Refining a helical minibinder against a CarD-like regulator

The site poses a problem of mixed chemistry. Its strands and loops expose aromatic and aliphatic side chains among lysines, a glutamate and backbone groups that need partners. A binder must cover the greasy surface without stranding the polar groups. The target is a CarD-like transcriptional regulator from an unclassified Clostridium, possibly one domain of it.

Target sequence: MFLIGDKVVYPMQGTGIVERIENKLFSGKSKEYTIIKILSNNLEIMIPSDKLSDSNLRKISDNSTLEDILFSLEETSSRNKSITAKERYQINSSKMKSGSLKDSAEVVYDLILMNKEKALNTSEKQLFNIAHKYLVQEVSLIKDISEVEAVDFLNLNLN

Starting binder, 82 residues: NEAIRRNMALALRRYKNGESLFTIYAIFITVYFRIIESGEGDPELAELLKKSIEMYDAGKVNDPEYKRTKKEALELMERLLQ

Backbone model:
């Protein structure tokens, strides 16, 4: 259940806030809509409230969850020499579709490790930038710090 | 305004036709309500409406409410552009 003021993560759009919950007349029928405001660009997205369960929309994680994820990254990281660069990219891209904090952190961490071994290609750099952006946004909200401060925090914990 | 419309267009480009249908539906609804609120024949909103419809239709979901809403949105936009 989402309430007005809830800080949320909208997959592939970033962090947002439940700005309003309104009844709208639509095709002759009154339905309840939840309005999410995406914080980075002020985009308002209207979601039928009865379809929220069909989405990967979620509330932001708590700080203990974030810390557990960051602590566990070395243990959960996996590489397989039989995996092609294309397969690895597809796996990391798929992780980003879930909208989970753990998946975003894993993608960022994996790409940092890959970059230490060999410079990332264009597609891998784009994926890193997206995953890093979403991770920074959520950390900023979880810890109530600026995005600049969230970048510094992540640099200390992932590099 | 123009920044918001640009951001909706960029959001749509992140999805392939027939994928992420929940998000495409939400964008379609958002664009339609902006057309209603503006009451204007805005070519940028019309293009966004058409694109979201194209992308959602590619999913081939049988949703009578969507089909009704799509018909109404296209009729409204056609009237406003005339």
């Amino acid at each position: 259940m989402f309430l007005i003021g809830d800080k949320v993560v909208y997959p592939m759009q970033g962090t947002g806030i439940v700005e309003r919950i309104e009844n709208k007349l639509f095709s002759g029928k009154s339905k309840e809509y939840t309005i999410i405001k995406i914080l980075s660009n002020n985009l308002e997205i209207m979601i039928p409230s009865d379809k929220l369960s069909d989405s990967n929309l979620r509330k932001i994680s708590d700080n203990s969850t974030l810390e557990d994820i960051l602590f566990s990254l070395e243990e959960t990281s996996s590489r397989n020499k039989s995996i092609t660069a294309k397969e690895r990219y597809q796996i990391n891209s798929s992780k980003m579709k879930s909208g989970s904090l753990k998946d975003s952190a894993e993608v960022v961490y994996d790409l940092i490790l890959m970059n230490k071994e060999k410079a990332l290609n264009t597609s891998e750099k784009q994926l890193f930038n997206i995953a890093h952006k979403y991770l920074v946004q959520e950390v900023s909200l979880i810890k109530d710090i600026s995005e600049v401060e969230a970048v510094d925090f992540l640099n200390l914990n992932l590099n | 305004n123009e920044a918001i419309r640009r951001n909706m267009a960029l959001a749509l480009r992140r999805y392939k036709n027939g994928e992420s249908l929940f998000t495409i539906y939400a964008i379609f609804i958002t664009v339609y309500f902006r057309i209603i609120e503006s009451g204007e024949g805005d070519p940028e909103l019309a293009e966004l409406l058409k694109k979201s419809i194209e992308m959602y239709d590619a999913g081939k979901v049988n949703d009578p409410e969507y089909k009704r809403t799509k018909k109404e949105a296209l009729e409204l936009m056609e009237r406003l552009l005339q």

All structures and binding effects here are computed, and only experiments could confirm them. Each step makes substitutions in the template, the best binder so far, and is compared with it.

The first step changes glutamate 19 to asparagine and glutamate 65 to arginine, for a large predicted loss. No reliable pose emerges. Glu19 has no steady contact, while Glu65 forms a salt bridge with target Lys31. Putting a positive charge opposite that lysine could be the trouble, but the two effects cannot be separated. The template stays.

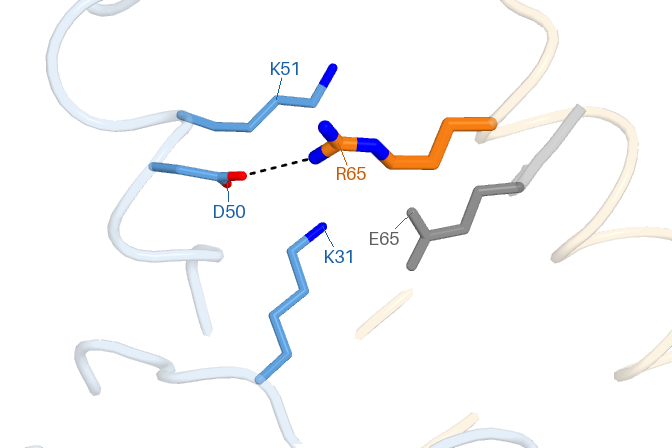
Glutamate 65 to arginine near target Lys31, Asp50 and Lys51, with the old side chain gray, the new one orange and target residues blue. The close-ups each come from a single predicted structure, whose polar contacts are dashed; the text counts only contacts that most of the models share.

Isoleucine 36 to lysine, in helix 2, gives a predicted gain. The isoleucine makes no lasting contact, whereas the longer lysine hydrogen bonds to the backbone of target Leu25. Binder Glu72 also picks up contacts with target Phe26 and the Ser27 backbone. Better attachment along this edge may explain the gain, and Lys36 enters the template.

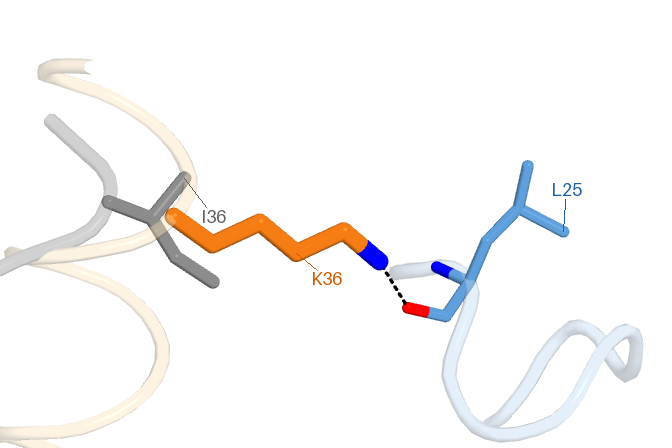
Isoleucine 36 to lysine beside target Leu25.

With phenylalanine 22 to tryptophan, also in helix 2, computed binding goes down. The phenylalanine rests against target Ile47, Lys51 and Ser55. The larger ring keeps Ser55 but otherwise moves to Tyr10, Pro11 and Asn56, and binder Arg14 and Thr23 lose hydrogen bonds to target Gln13 and Tyr10. The extra bulk seems to disturb its neighbors, and Phe22 stays.

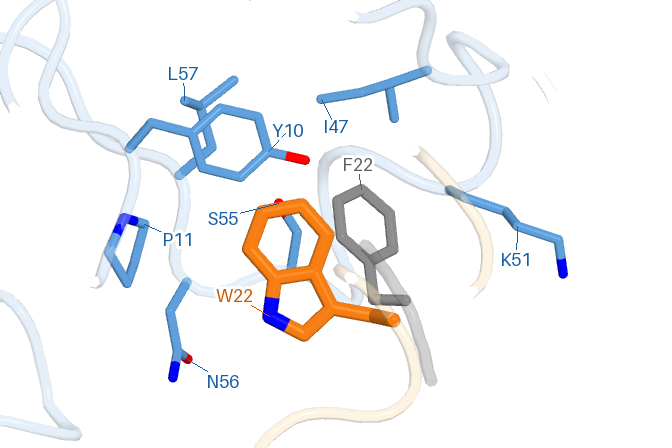
Phenylalanine 22 to tryptophan amid target Tyr10, Pro11, Ile47, Lys51, Ser55 and Asn56.

Threonine 30 to serine makes predicted affinity much lower. In helix 2, the threonine lies against target Met46 and hydrogen bonds to its backbone; with serine, the complex has no dependable pose. Serine keeps the hydroxyl, so the missing methyl group probably matters, either for packing or for aiming that hydroxyl. Thr30 is retained.

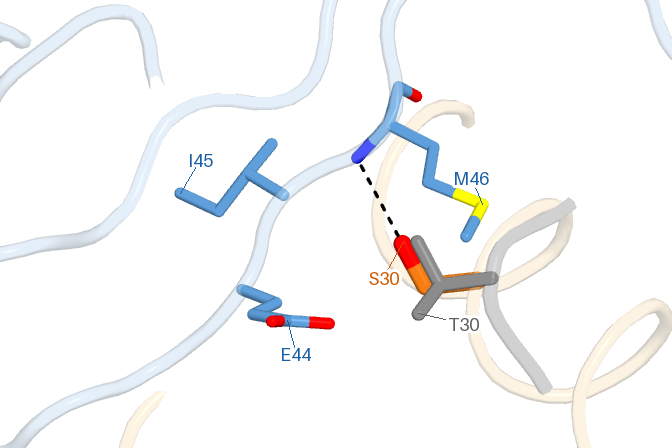
Threonine 30 to serine beside target Glu44, Ile45 and Met46.

Next comes lysine 70 to glutamine, in helix 4, and a large predicted gain. Neither residue steadily touches the target, but the pose shifts. Binder Arg6 now meets target Leu43 and hydrogen bonds to the Asn41 backbone, while Asn7 moves its backbone bond from Asn41 to Glu44. Binder Met8 and Tyr15 let go of target Leu43 and Gln13, respectively. The contacts do not reveal how so remote a substitution causes this. Gln70 is carried forward.

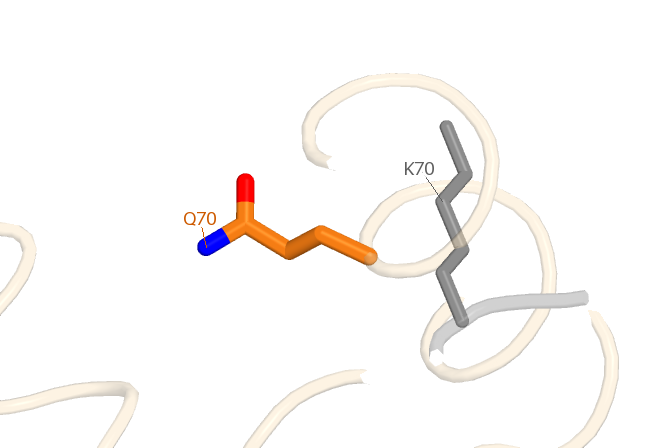
Lysine 70 to glutamine, with the old binder overlaid on the new pose and no target residue close enough to draw.

Tyrosine 66 to phenylalanine leaves computed binding about level. Neither ring engages the target from this helix 4 position, so the hydroxyl appears to add little to the interface. The template is unchanged.

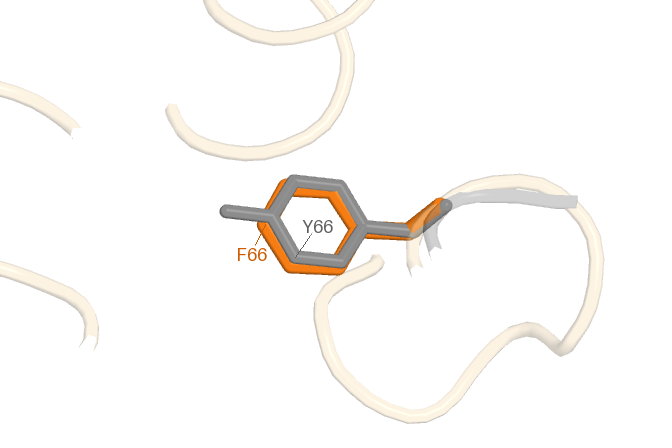
Tyrosine 66 to phenylalanine, with no target residue near enough to show.

Alanine 3 to glutamate with valine 31 to isoleucine has little effect on predicted affinity. Position 31 stays off the interface. In helix 1, Glu3 brings negative charge near target Glu44 where alanine had no contact, and binder Asn7 loses its bond to that residue's backbone. Binder Arg34 also nears target Arg20. These like charges seem tolerated, but neither substitution is kept.

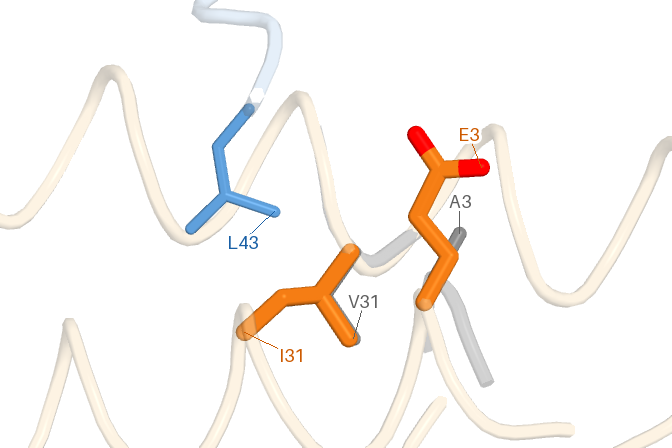
Alanine 3 to glutamate and valine 31 to isoleucine, with target Leu43.

When arginine 14 changes to alanine, in helix 1, computed binding goes down sharply. The arginine lies along target Gln13 and hydrogen bonds to it, while alanine falls short. Farther away, binder Lys50 and Ile53 leave target Phe26, and Asn7 loses its backbone bond. New contacts, including a salt bridge from binder Glu65 to target Lys51, apparently fail to compensate. The template stands.

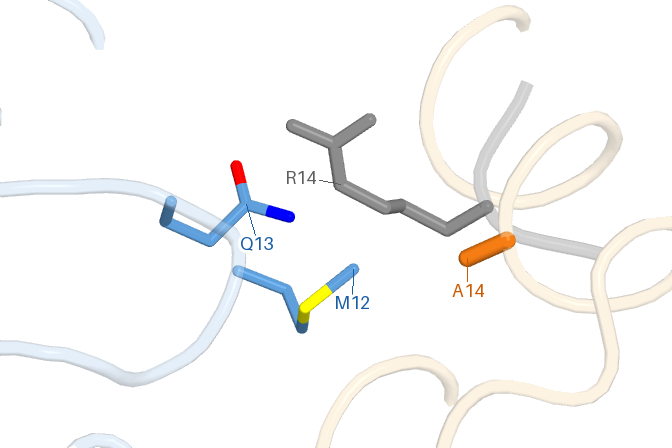
Arginine 14 to alanine near target Met12 and Gln13.

Arginine 14 to alanine together with glutamate 78 to lysine produces a predicted gain. Ala14 only grazes target Gln13, but binder Glu19 now supplies a hydrogen bond to it. Binder Leu10 settles against target Ile45, and Thr23 against target Tyr10. Since alanine alone gives a predicted loss, Lys78 makes the difference in this background, although position 78, in helix 4, has no steady contact with either side chain. The mechanism is unclear, and lysine alone is untested. Both substitutions enter the template.

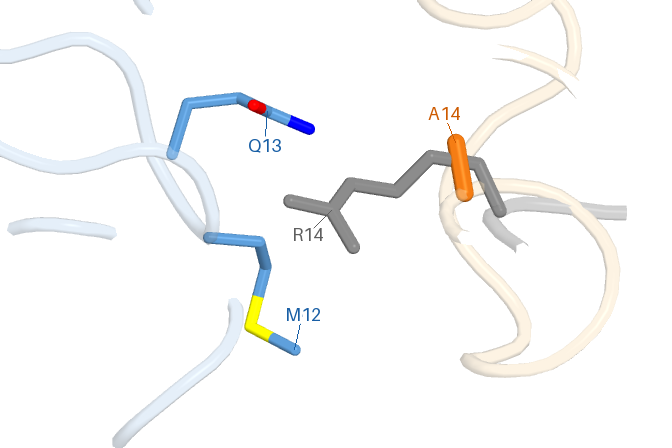
Arginine 14 to alanine in the paired variant, beside target Met12 and Gln13.

Predicted affinity holds about steady with isoleucine 29 to histidine, in helix 2. Both side chains sit against target Tyr33 and Pro48, and histidine adds a hydrogen bond to the tyrosine. Losses elsewhere, including binder Leu10 against target Ile45, may offset it. Ile29 remains.

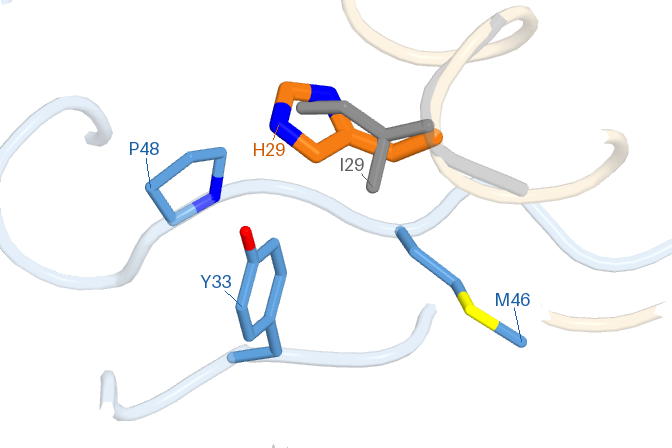
Isoleucine 29 to histidine among target Tyr33, Met46 and Pro48.

Phenylalanine 22 to tyrosine plus phenylalanine 33 to tryptophan brings a predicted loss. Tyr22 gains a hydrogen bond to the backbone of target Lys51 but gives up Ile47. Trp33, in helix 2, keeps the old ring's packing on target Lys24, Leu25, Phe26, Tyr33 and Met46, and hydrogen bonds to that tyrosine. Tryptophan at position 22 also loses Ile47, which makes this contact a suspect, though either substitution could be responsible. Both are dropped.

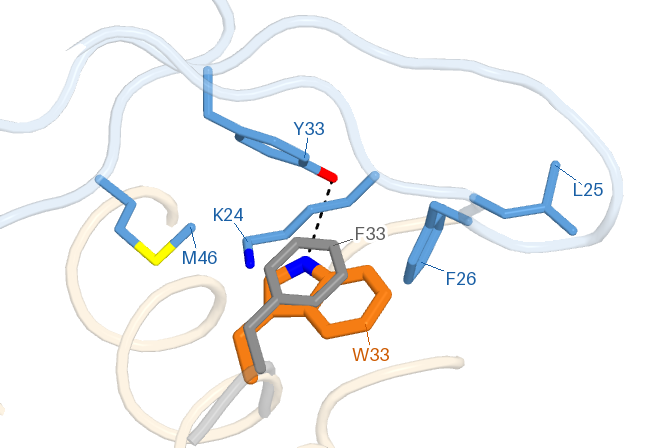
Phenylalanine 33 to tryptophan against target Lys24, Leu25, Phe26, Tyr33 and Met46.

Glutamate 54 to arginine, in helix 3, makes no real difference to computed binding. Either residue lies against target Phe26 and hydrogen bonds to Ser27, suggesting that a long chain with a polar tip matters more than its charge. The template keeps glutamate.

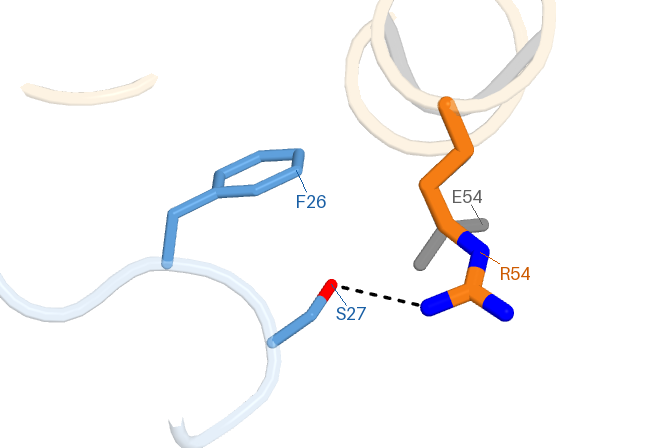
Glutamate 54 to arginine beside target Phe26 and Ser27.

After arginine 34 to lysine, in helix 2, predicted affinity is much the same. Lysine preserves the salt bridge with target Glu44, so either positive group seems to serve. Arg34 stays.

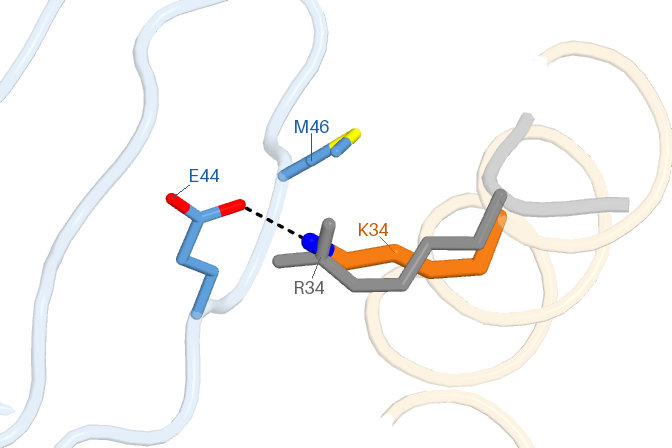
Arginine 34 to lysine near target Glu44 and Met46.

Changing arginine 13 to lysine and threonine 23 to alanine causes a large predicted loss. Arg13, in helix 1, merely brushes target Asn41, and lysine makes no steady contact. Thr23, in helix 2, both packs and hydrogen bonds with target Tyr10, which alanine scarcely reaches. The pose shifts, and binder Arg6 and Asn7 lose their hold. The threonine is the likelier cause, having more to lose, but is not tested alone. The template is retained.

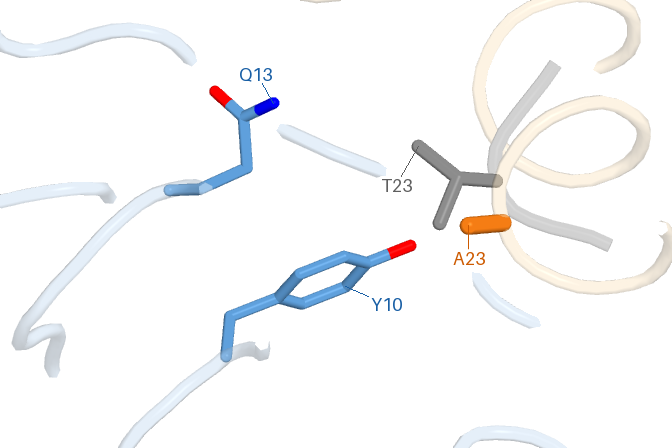
Threonine 23 to alanine beside target Tyr10 and Gln13.

Computed binding goes down steeply with phenylalanine 22 to tryptophan and alanine 26 to leucine. This time tryptophan keeps target Ile47 and hydrogen bonds to Tyr10, though it leaves Asp54. Leucine presses on target Tyr10, Ile45 and Ile47, which alanine only skims. Binder Asn7, Leu10 and Glu19 all lose contacts. Enlarging side chains a helical turn apart may prop the surfaces apart, but leucine's share is unknown. Neither is adopted.

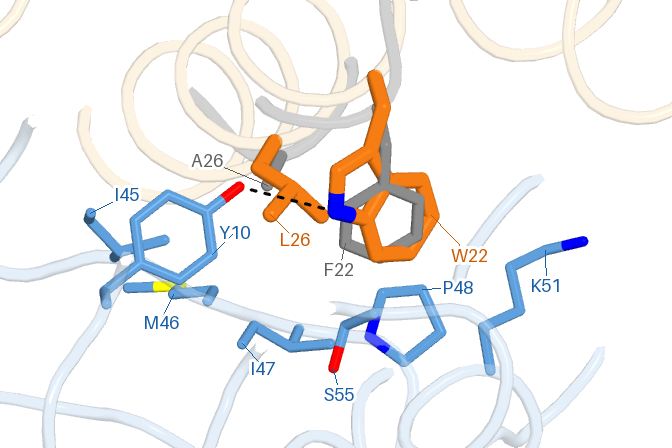
Phenylalanine 22 to tryptophan and alanine 26 to leucine, facing target Tyr10, Ile45, Ile47, Lys51 and Ser55.

Arginine 6 to lysine with phenylalanine 33 to tyrosine leaves predicted affinity roughly unchanged. Lys6 still covers target Leu43 but lacks arginine's bond to the Asn41 backbone. The new tyrosine trades packing on target Leu25 and Phe26 for hydrogen bonds to the Leu25 backbone and target Tyr33. These exchanges may cancel, and the template stays.

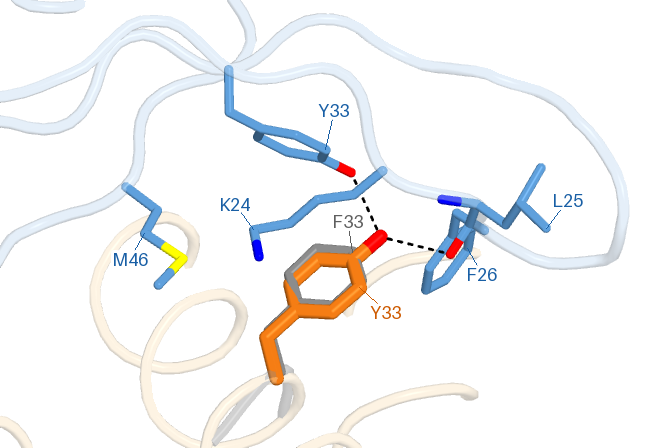
Phenylalanine 33 to tyrosine among target Lys24, Leu25, Phe26, Tyr33 and Met46.

Tyrosine 32 to alanine and glutamate 37 to glutamine, both in helix 2, yield no clear predicted gain or loss. Alanine gives up most of the contact with target Phe26, and glutamine drops the salt bridge to target Lys24. Binder Asp57 also parts from target Lys31, while Lys36 regains its bond to the target Leu25 backbone, perhaps compensating. The pair is set aside.

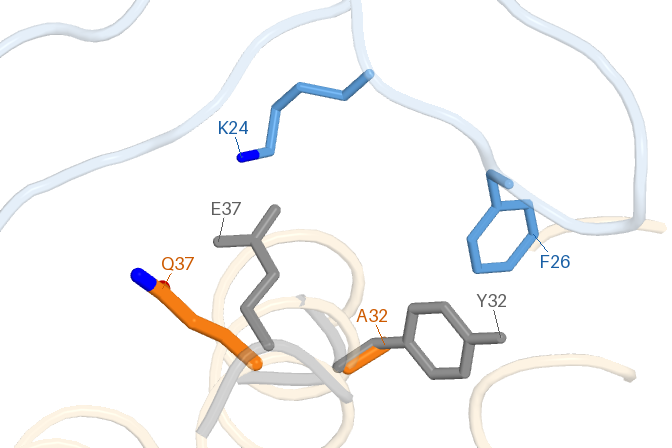
Tyrosine 32 to alanine and glutamate 37 to glutamine, near target Lys24 and Phe26.

With arginine 13 to lysine and glutamate 37 to glutamine, computed binding hardly moves. The faint contact with target Asn41 and the salt bridge to target Lys24 both go, so both look dispensable. This also points further toward Thr23 as the source of the earlier predicted loss involving Lys13. The template is unchanged.

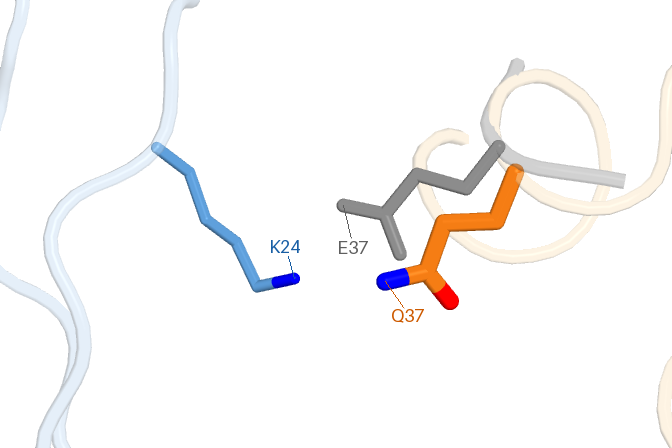
Glutamate 37 to glutamine beside target Lys24.

The best design carries arginine 14 to alanine, isoleucine 36 to lysine, lysine 70 to glutamine and glutamate 78 to lysine. Its predicted affinity is much higher than at the start, and its interface is confidently modelled. None of these residues keeps a steady target contact in the final model, so their effects are probably indirect.

Final binder: NEAIRRNMALALRAYKNGESLFTIYAIFITVYFRIKESGEGDPELAELLKKSIEMYDAGKVNDPEYKRTQKEALELMKRLLQ

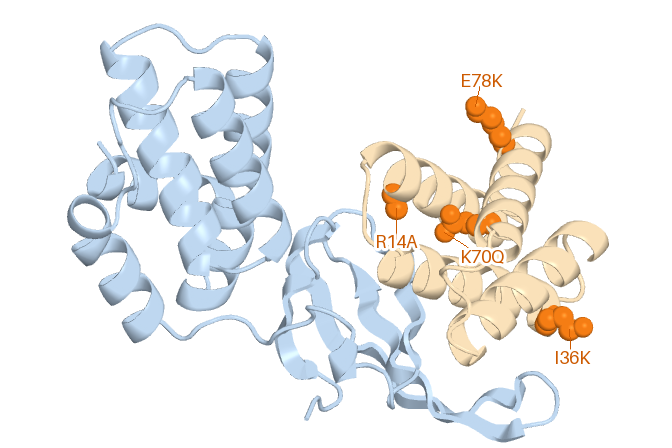
The final complex, with the target pale blue, the binder pale orange and the substituted side chains as orange spheres.

For this target, the predictions favor a closely fitted helix 2. It carries threonine at 30 for target Met46, probably threonine at 23 for target Tyr10, and phenylalanine at 22 against target Ile47. Position 33 suits phenylalanine or apparently tyrosine, position 29 takes isoleucine or histidine, and position 26 is safest small. In helix 1, Arg6 and Leu10 cover target Leu43 and Ile45, while helix 3 offers long side chains to target Phe26. Target Gln13 appears to want a hydrogen-bonding partner, whether binder Arg14 or Glu19. Either positive residue works at 34, and charge at 37 and 54 matters little.

The predictions argue against trimming the threonines, enlarging Phe22, or removing Arg14 without the accompanying Lys78, and they give no reward for extra hydrogen bonds alone. They also favor Gln70 and Lys78 away from the interface, for reasons the contacts leave unexplained.